# Nanobody substitutions at a strand surface of a phage head-tail joining protein

An isoleucine stands out on one strand of the phage head-tail joining protein from Actinorhabdospora filicis, a nonpolar side chain in a site rich in arginine. This protein was the target for a nanobody (VHH) whose variants were tested in succession, each against the best design so far, here called the template. All structures and binding effects described here were predicted by computation, and none was measured in a laboratory.

Target sequence: MVSVQRRRGHLVTIYPSKTVVDARGNSIDIVDWDTPHTVRAAIIPQRSGKAELPGQLAINVVRLLCRADIPNVTLQSRVVWDGRHWDIAAPPALHTGTRATRHWSIDIRERPGGD

Starting nanobody: QVQLVESGGGLVQPGGSLRLSCAASGSISGLIFMGWYRQAPGEQRESVASMFSDGNTTYADSVKGRFTISRDNAKNTVALQMNSLKPEDTAVYYCHALLFRGDEWDFYWGQGTQVTVSS

Predicted complex (target, then binder):
Amino acid sequence: MVSVQRRRGHLVTIYPSKTVVDARGNSIDIVDWDTPHTVRAAIIPQRSGKAELPGQLAINVVRLLCRADIPNVTLQSRVVWDGRHWDIAAPPALHTGTRATRHWSIDIRERPGGD
Amino acid sequence: QVQLVESGGGLVQPGGSLRLSCAASGSISGLIFMGWYRQAPGEQRESVASMFSDGNTTYADSVKGRFTISRDNAKNTVALQMNSLKPEDTAVYYCHALLFRGDEWDFYWGQGTQVTVSS
């Protein structure tokens, strides 16, 4: 089945991480809920536990591709998309290619049980 | 507009090899990646391997070391060399391409080619 969908991308909200000092004086990274970044991203299914039609998103693990540079997106960051919360599954990777194709690749995994 | 044409599927014994090929016709300006997905009956589609336009590759853990994705830029094709095939690799394999152009994402899928690993 050959198909094409042309779209501006999916709206995704990314919360970076921030470093805070806990009650014991240790530096820890937490989600920075005060700094949302809403971007249009391509959503590429990676692995899912259910059968899906071509072009449908994977339920458990997906890859975000976004062109925006967002500081401090780490393993402690949070993604909100499709009414759900997602953890960062691997450090974001920059693909430099050409200027026209430069983008970040961010693998995300659905949180069991929510945020 | 882009069309993806897959070839190379078939029936093979466990331990055997197959080579899939996918050719893109039409303009591929803005190409982000080309790659392979697979779907077994009753299961959801999973990513197998991707070749990004900058040459970086990704592989599913289940195929690392056995499958190799490669690219022929002169023919706008990607190939998937599948070695040490297992019955678990039996699936329909789909070529997939993603382009970014005109401030939009263009998603293309091939029709799929059957790979069957059976004694």

Residues are numbered sequentially along each chain, not by an antibody scheme. In the starting model, the binder's Phe33, Leu98 and Phe107 gathered around that isoleucine, target Ile44. The binder's CDR2 lay against target His95, while CDR3 reached the target's N-terminal segment.

## The edges of CDR1 and CDR3

The first variant, L31V+D103S, shortened Leu31 in CDR1, which grazed target Thr101, and removed the charge of Asp103 in CDR3, which had no stable partner. It scored below the template. No reliable binding arrangement emerged, and the sparse original contacts did not explain the decline.

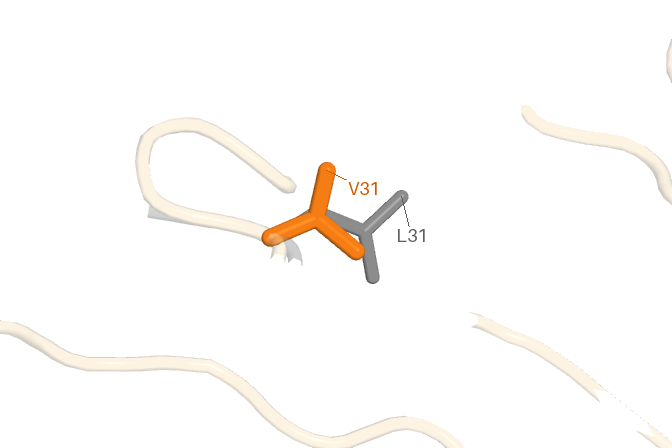
The L31V substitution, with the old side chain gray and the new one orange; target residues, blue in close-ups, are too distant to appear here. Only one of the repeated predictions is pictured each time, with dashes for its possible hydrogen bonds; the description keeps to bonds found in a majority of the models.

L31V+Y108V paired the same CDR1 substitution with a smaller residue in place of Tyr108, which rested against target Val4. This variant scored about level with the template and was not kept. Val31 still brushed target Thr101 and Val108 still met target Val4, suggesting that a small nonpolar side chain could serve at 108. The result also cast suspicion on D103S in the preceding pair, without isolating it.

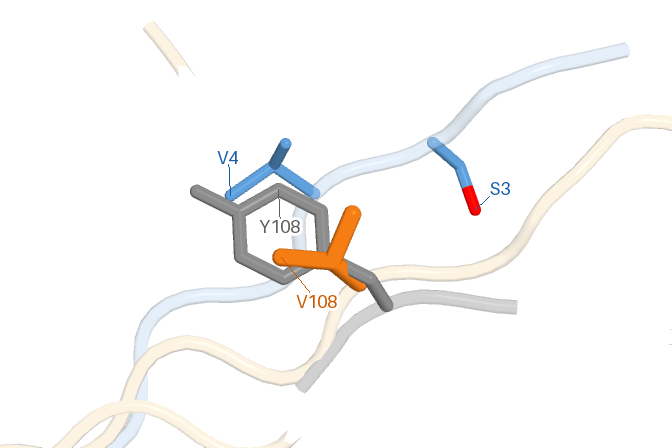
Y108V beside target Ser3 and Val4.

R101E reversed the charge of a CDR3 arginine that made no lasting contact with the target. The outcome was essentially unchanged, and the template stood. Glu101 found no partner either, so an acid at this position apparently gained nothing from the target's many arginines.

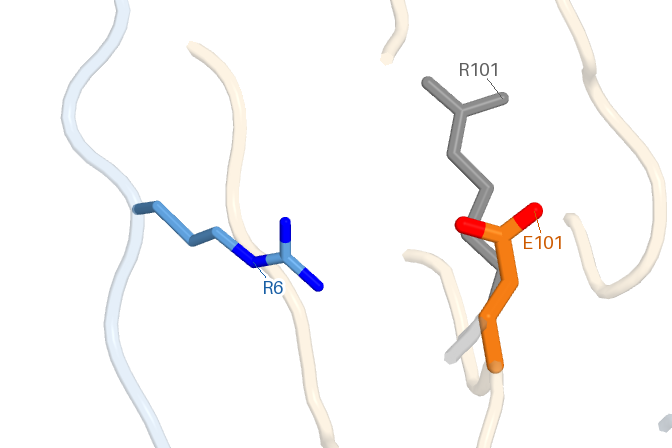
R101E with target Arg6.

Y108K put a lysine where the binder's tyrosine lay on target Val4. The variant scored below the template and could not be placed with confidence. Since valine had been tolerated, the likely difficulty was a positive charge facing a nonpolar partner in an already basic segment of the target.

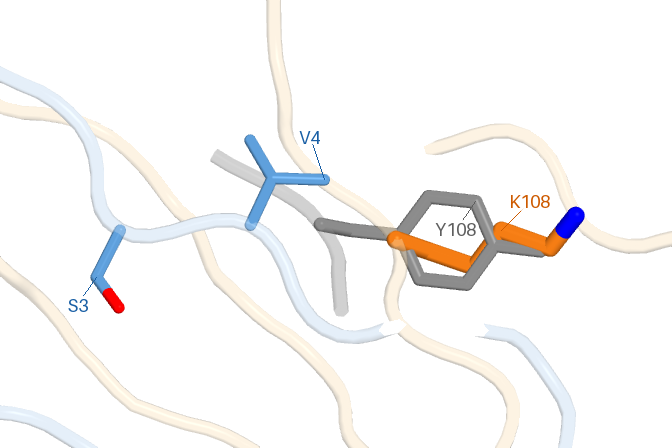
Y108K near target Ser3 and Val4.

In CDR1, G30L added a bulky side chain to a glycine that only skimmed target Thr101. It scored on a par with the template and was set aside. Leu30 lightly touched target Ala100 and Thr101. Elsewhere, gains and losses may have cancelled: binder Phe100 reached target Thr101 and His103, for example, while binder Trp105 lost target Leu65 and Arg67.

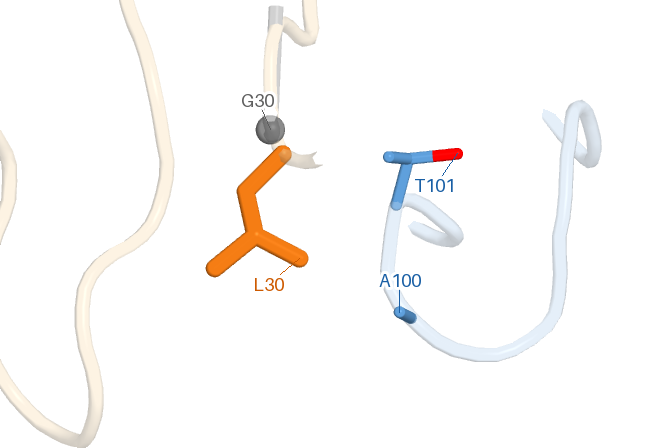
G30L beside target Ala100 and Thr101.

D54S+Y108T altered both Asp54 in CDR2, which hydrogen-bonded to target His95, and Tyr108, the partner of target Val4. Together they scored below the template, leaving no dependable model of the complex. Serine may have been too short to reach the histidine, or threonine too polar for the valine, but the two effects could not be separated.

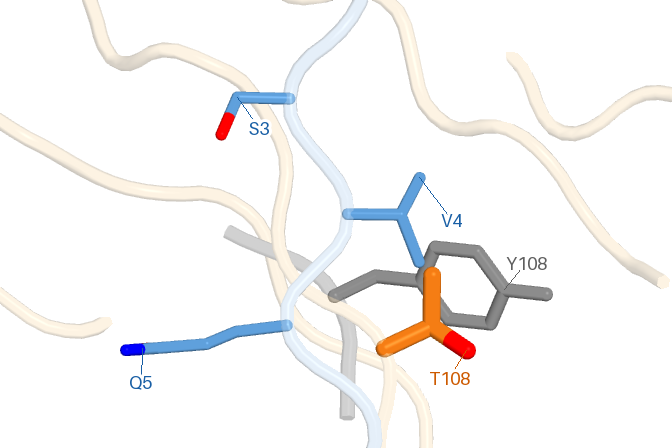
Y108T with target Ser3, Val4 and Gln5.

## Contacts with the strands and the N-terminal segment

F100Y+F107H exchanged two CDR3 phenylalanines for more polar rings. Phe100 had lain against target Arg67, and Phe107 against target Arg7, Ala42 and Ile44. The pair scored above the template and was carried forward. Tyr100 kept the contact with target Arg67, His107 formed a main-chain hydrogen bond with the backbone of target Gln5, and binder Thr58 came against target Arg63. Backbone pairing with the N-terminal segment may have helped, although neither substitution could be credited alone.

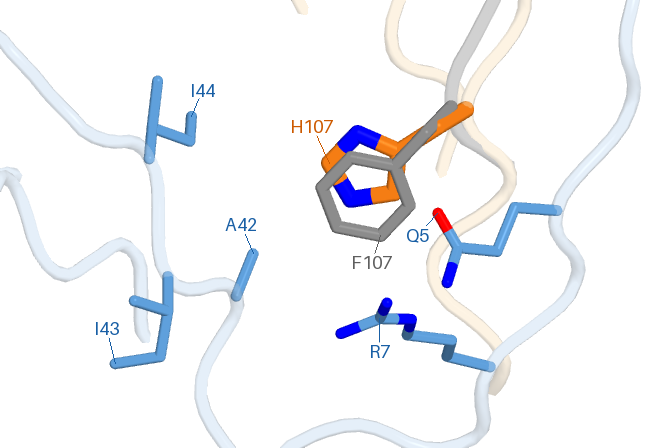
F107H among target Gln5, Arg7, Ala42 and Ile44.

On this new template, I32Y+Y108F enlarged Ile32, which sat against target Thr101 and His103, and removed the hydroxyl of Tyr108, then touching target Val2 and Val4. The result scored far below the template, with no trustworthy placement of the binder. Crowding by the tyrosine at 32 was a plausible cause, since the change at 108 was conservative, but neither was tested singly.

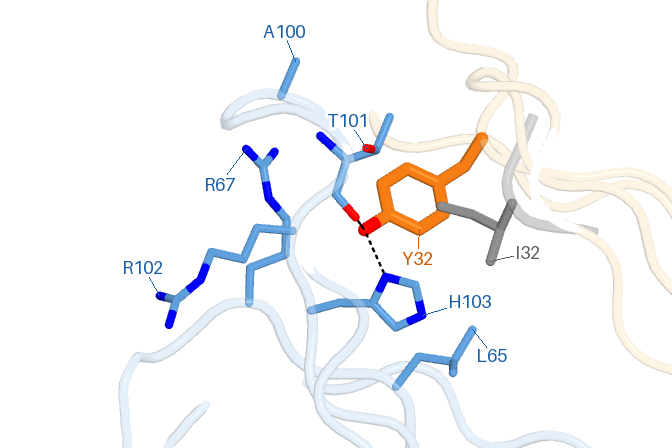
I32Y with target Leu65, Arg67, Thr101 and His103.

H107P introduced proline at the binder position whose backbone bonded to target Gln5. It scored below the template. Pro107 held no consistent contact and the binder shifted, losing the hydrogen bond from its Tyr37 to the backbone of target Pro45 and the contact of its Tyr108 with target Val4. Proline lacks an amide hydrogen and restricts the main chain, either of which could have disrupted the pairing.

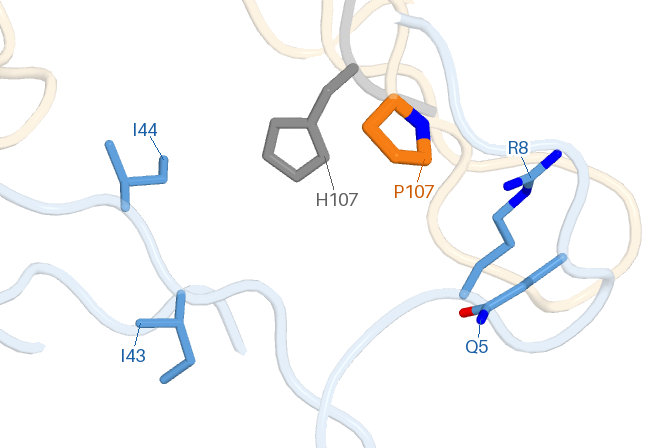
H107P near target Gln5, Arg8, Ile43 and Ile44.

I32T placed a smaller, polar residue where the binder's isoleucine met target Thr101 and His103. This variant scored below the template. Thr32 retained only the histidine contact, and a new hydrogen bond from binder Ser53 to target Thr101 evidently did not compensate. The position seemed to benefit from isoleucine's larger nonpolar surface.

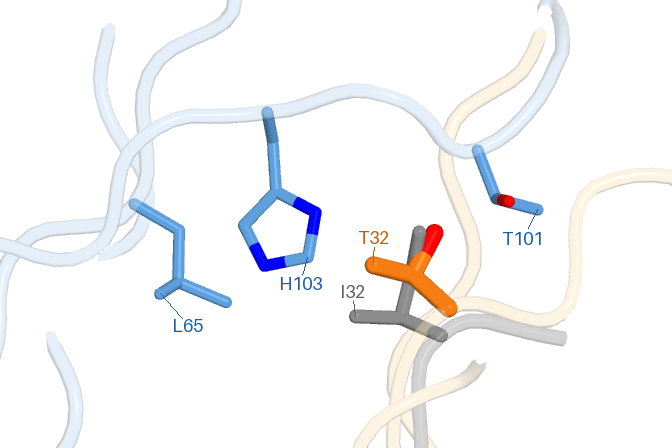
I32T beside target Leu65, Thr101 and His103.

## The middle of CDR3

D103N converted the binder's Asp103, by then in marginal contact with target Arg8, into its neutral amide. Variant and template scored alike, so the aspartate stayed. Asn103 had no regular partner on the target. The negative charge therefore appeared dispensable, and its loss alone was an unlikely explanation for the earlier L31V+D103S result.

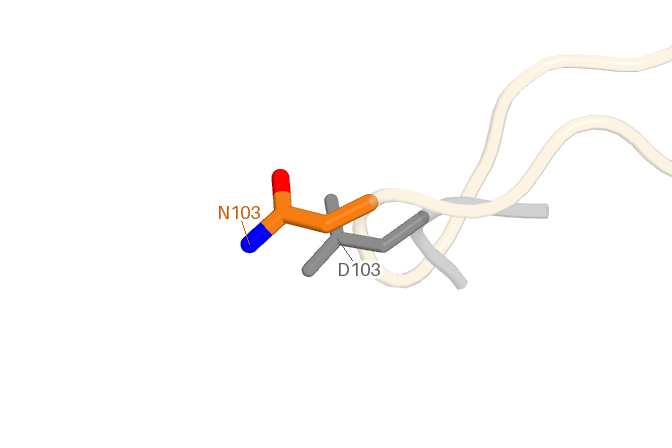
D103N, with no target residue near enough to be drawn.

D106N made the same exchange at Asp106, which lay against target Arg6 and formed a salt bridge with it. The variant scored above the template and replaced it. Asn106 gave up the salt bridge and merely grazed target Arg7, while binder Trp105 lost its contact with target Ala41. These contacts did not account for the improvement, but the result showed that a modelled salt bridge need not be worth preserving.

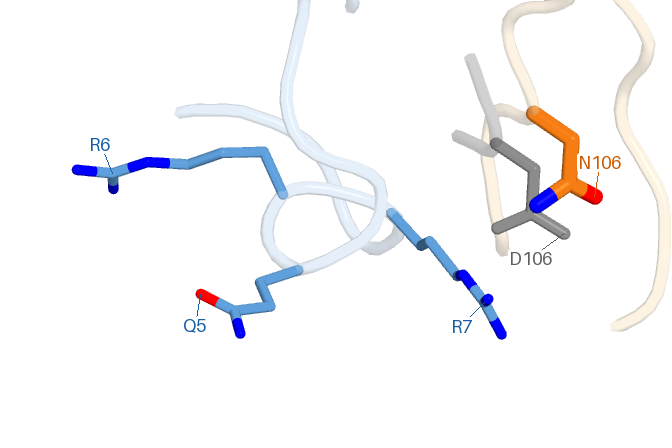
D106N alongside target Gln5, Arg6 and Arg7.

W105F reduced the ring system of Trp105, which covered target Ala42, Leu65 and Arg67 and shared a backbone hydrogen bond with target Arg7. It scored far below the template, and no convincing complex was obtained. Phenylalanine preserves aromatic character, but its single ring was probably too small to span the surface that the indole had occupied.

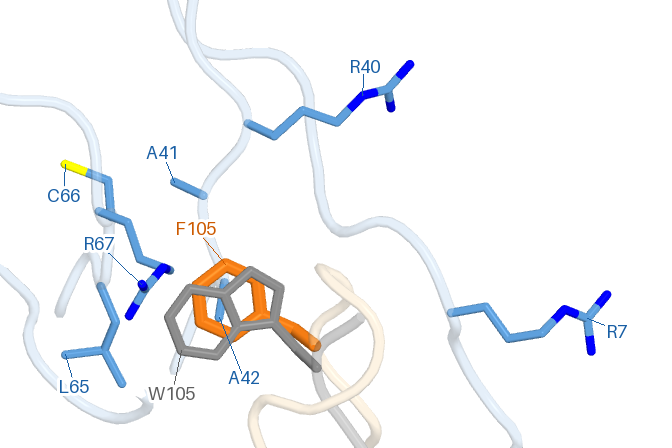
W105F among target Arg7, Ala42, Leu65 and Arg67.

## The surface around target Ile44, Arg63 and Leu65

F33Y+Y100D added a hydroxyl to Phe33, which contacted target Ile44 and Leu65, and put an acid in place of Tyr100, which leaned on target Arg67. The combination scored below the template. Tyr33 kept both nonpolar partners, Asp100 formed a salt bridge with target Arg67, and binder Tyr37 and Ser47 gained hydrogen bonds to target Gln46. Burying a hydroxyl at 33 or losing the ring at 100 may have cost more than these polar contacts returned.

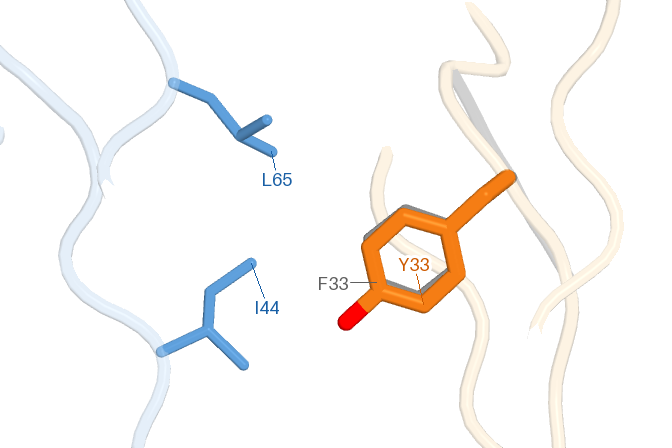
F33Y against target Ile44 and Leu65.

In CDR2, T58I removed the hydroxyl of Thr58, a residue then hydrogen-bonded to target Arg63. The isoleucine variant scored below the template. Ile58 still touched the arginine but made no hydrogen bond, and binder Tyr37 lost contact with target Ile44. A small polar side chain seemed the better match for this charged partner.

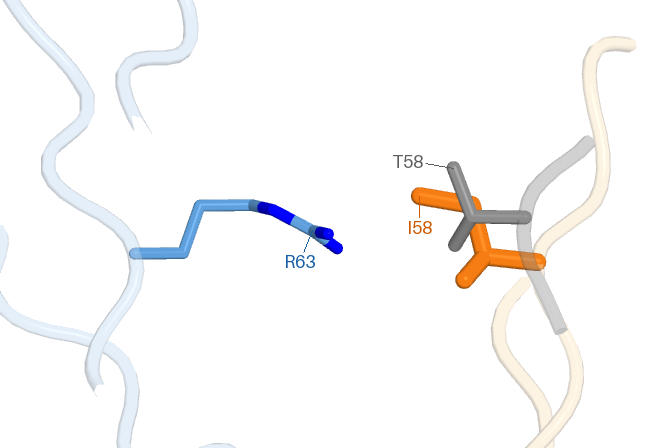
T58I next to target Arg63.

F33L replaced the aromatic ring lying on target Ile44 and Leu65 with a smaller aliphatic group. Scoring above the template, it became the basis for further work. Leu33 kept only the Ile44 contact, but binder Leu98 picked up target Leu65, binder Phe52 reached target Ser105, and framework Ser47 hydrogen-bonded to target Gln46. Less bulk at 33 may have let neighbouring residues settle closer while the patch remained nonpolar.

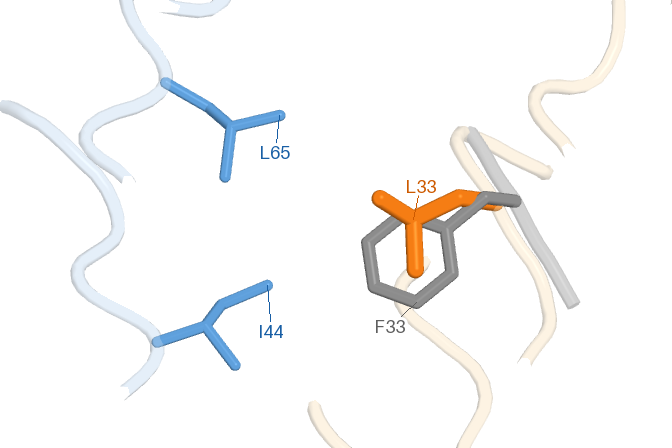
F33L with target Ile44 and Leu65.

## CDR1 near target Thr101 and CDR3 near target Ala42

G30S gave a small polar side chain to Gly30, still in slight contact with target Thr101. The variant scored far below the template. Ser30 only brushed target Ala100 and Thr101, yet binder Leu33 lost target Ile44 and binder Gln44 lost its hydrogen bond to target Ser48, while framework Glu43 and Glu46 engaged target Arg47. Leucine had been tolerated here on an earlier template, so simple crowding was unlikely, and the local contacts left the size of the decline unexplained.

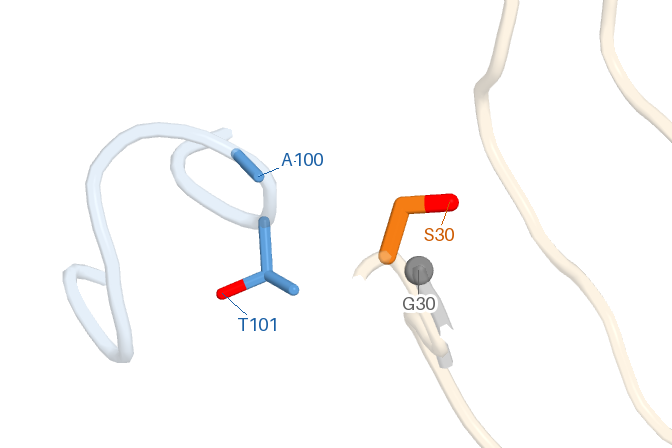
G30S near target Ala100 and Thr101.

W105M substituted a flexible chain for the tryptophan, which in this template lay across target Ala42, Leu65, Cys66 and Arg67 and retained its backbone bond to target Arg7. Methionine scored far below the template and yielded no credible binding geometry. Taken with the phenylalanine result, this suggested that hydrophobicity was insufficient without the breadth of the indole.

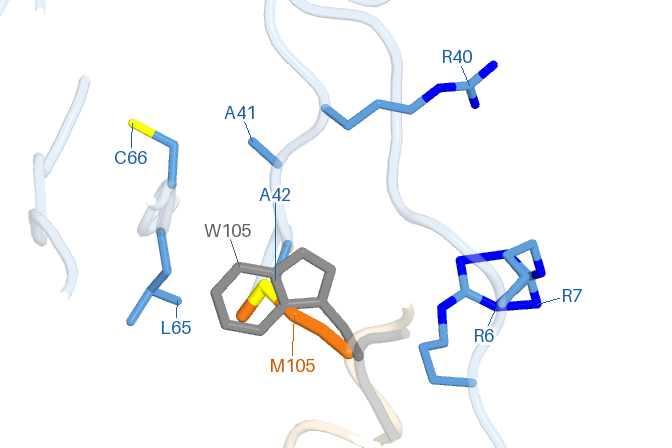
W105M laid onto the earlier design's pose, with target Arg7, Ala42, Leu65 and Cys66.

## The interface as a whole

The best design overall was the template carrying F33L+F100Y+D106N+F107H. It scored far above the starting nanobody, although its interface was predicted with only moderate confidence.

Final nanobody: QVQLVESGGGLVQPGGSLRLSCAASGSISGLILMGWYRQAPGEQRESVASMFSDGNTTYADSVKGRFTISRDNAKNTVALQMNSLKPEDTAVYYCHALLYRGDEWNHYWGQGTQVTVSS

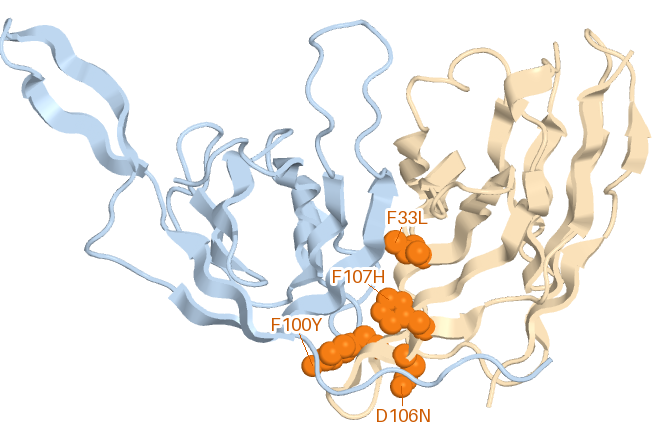
The whole final complex, with the target pale blue, the binder pale orange and the side chains that differ from the start as orange spheres.

The predictions favored a binder that covered the target's nonpolar Ala42, Ile44 and Leu65 and made polar contacts around them. Binder Trp105 spanned target Ala42, Leu65, Cys66 and Arg67, with binder Leu98 also on Leu65, while the binder's Leu33, Tyr37, His96 and His107 surrounded target Ile44. In CDR2, Phe52, Asp54 and Asn56 met target His95. Framework Glu43, Gln44 and Ser47 added polar links to target Lys50, Ser48 and Gln46, respectively.

Among the binder positions varied, the models preferred tryptophan at 105, medium-sized aliphatic residues at 32 and 33, a hydrogen-bonding threonine at 58, and asparagine over aspartate at 106. Tyr100 and His107 were favored as a pair, and tyrosine or valine suited position 108. The predictions argued against smaller side chains at 105, proline at 107, lysine at 108, threonine at 32 and serine at 30. Despite the target's many arginines, neither variant that added an acid scored above its template, so the computed results favored close fit over added negative charge.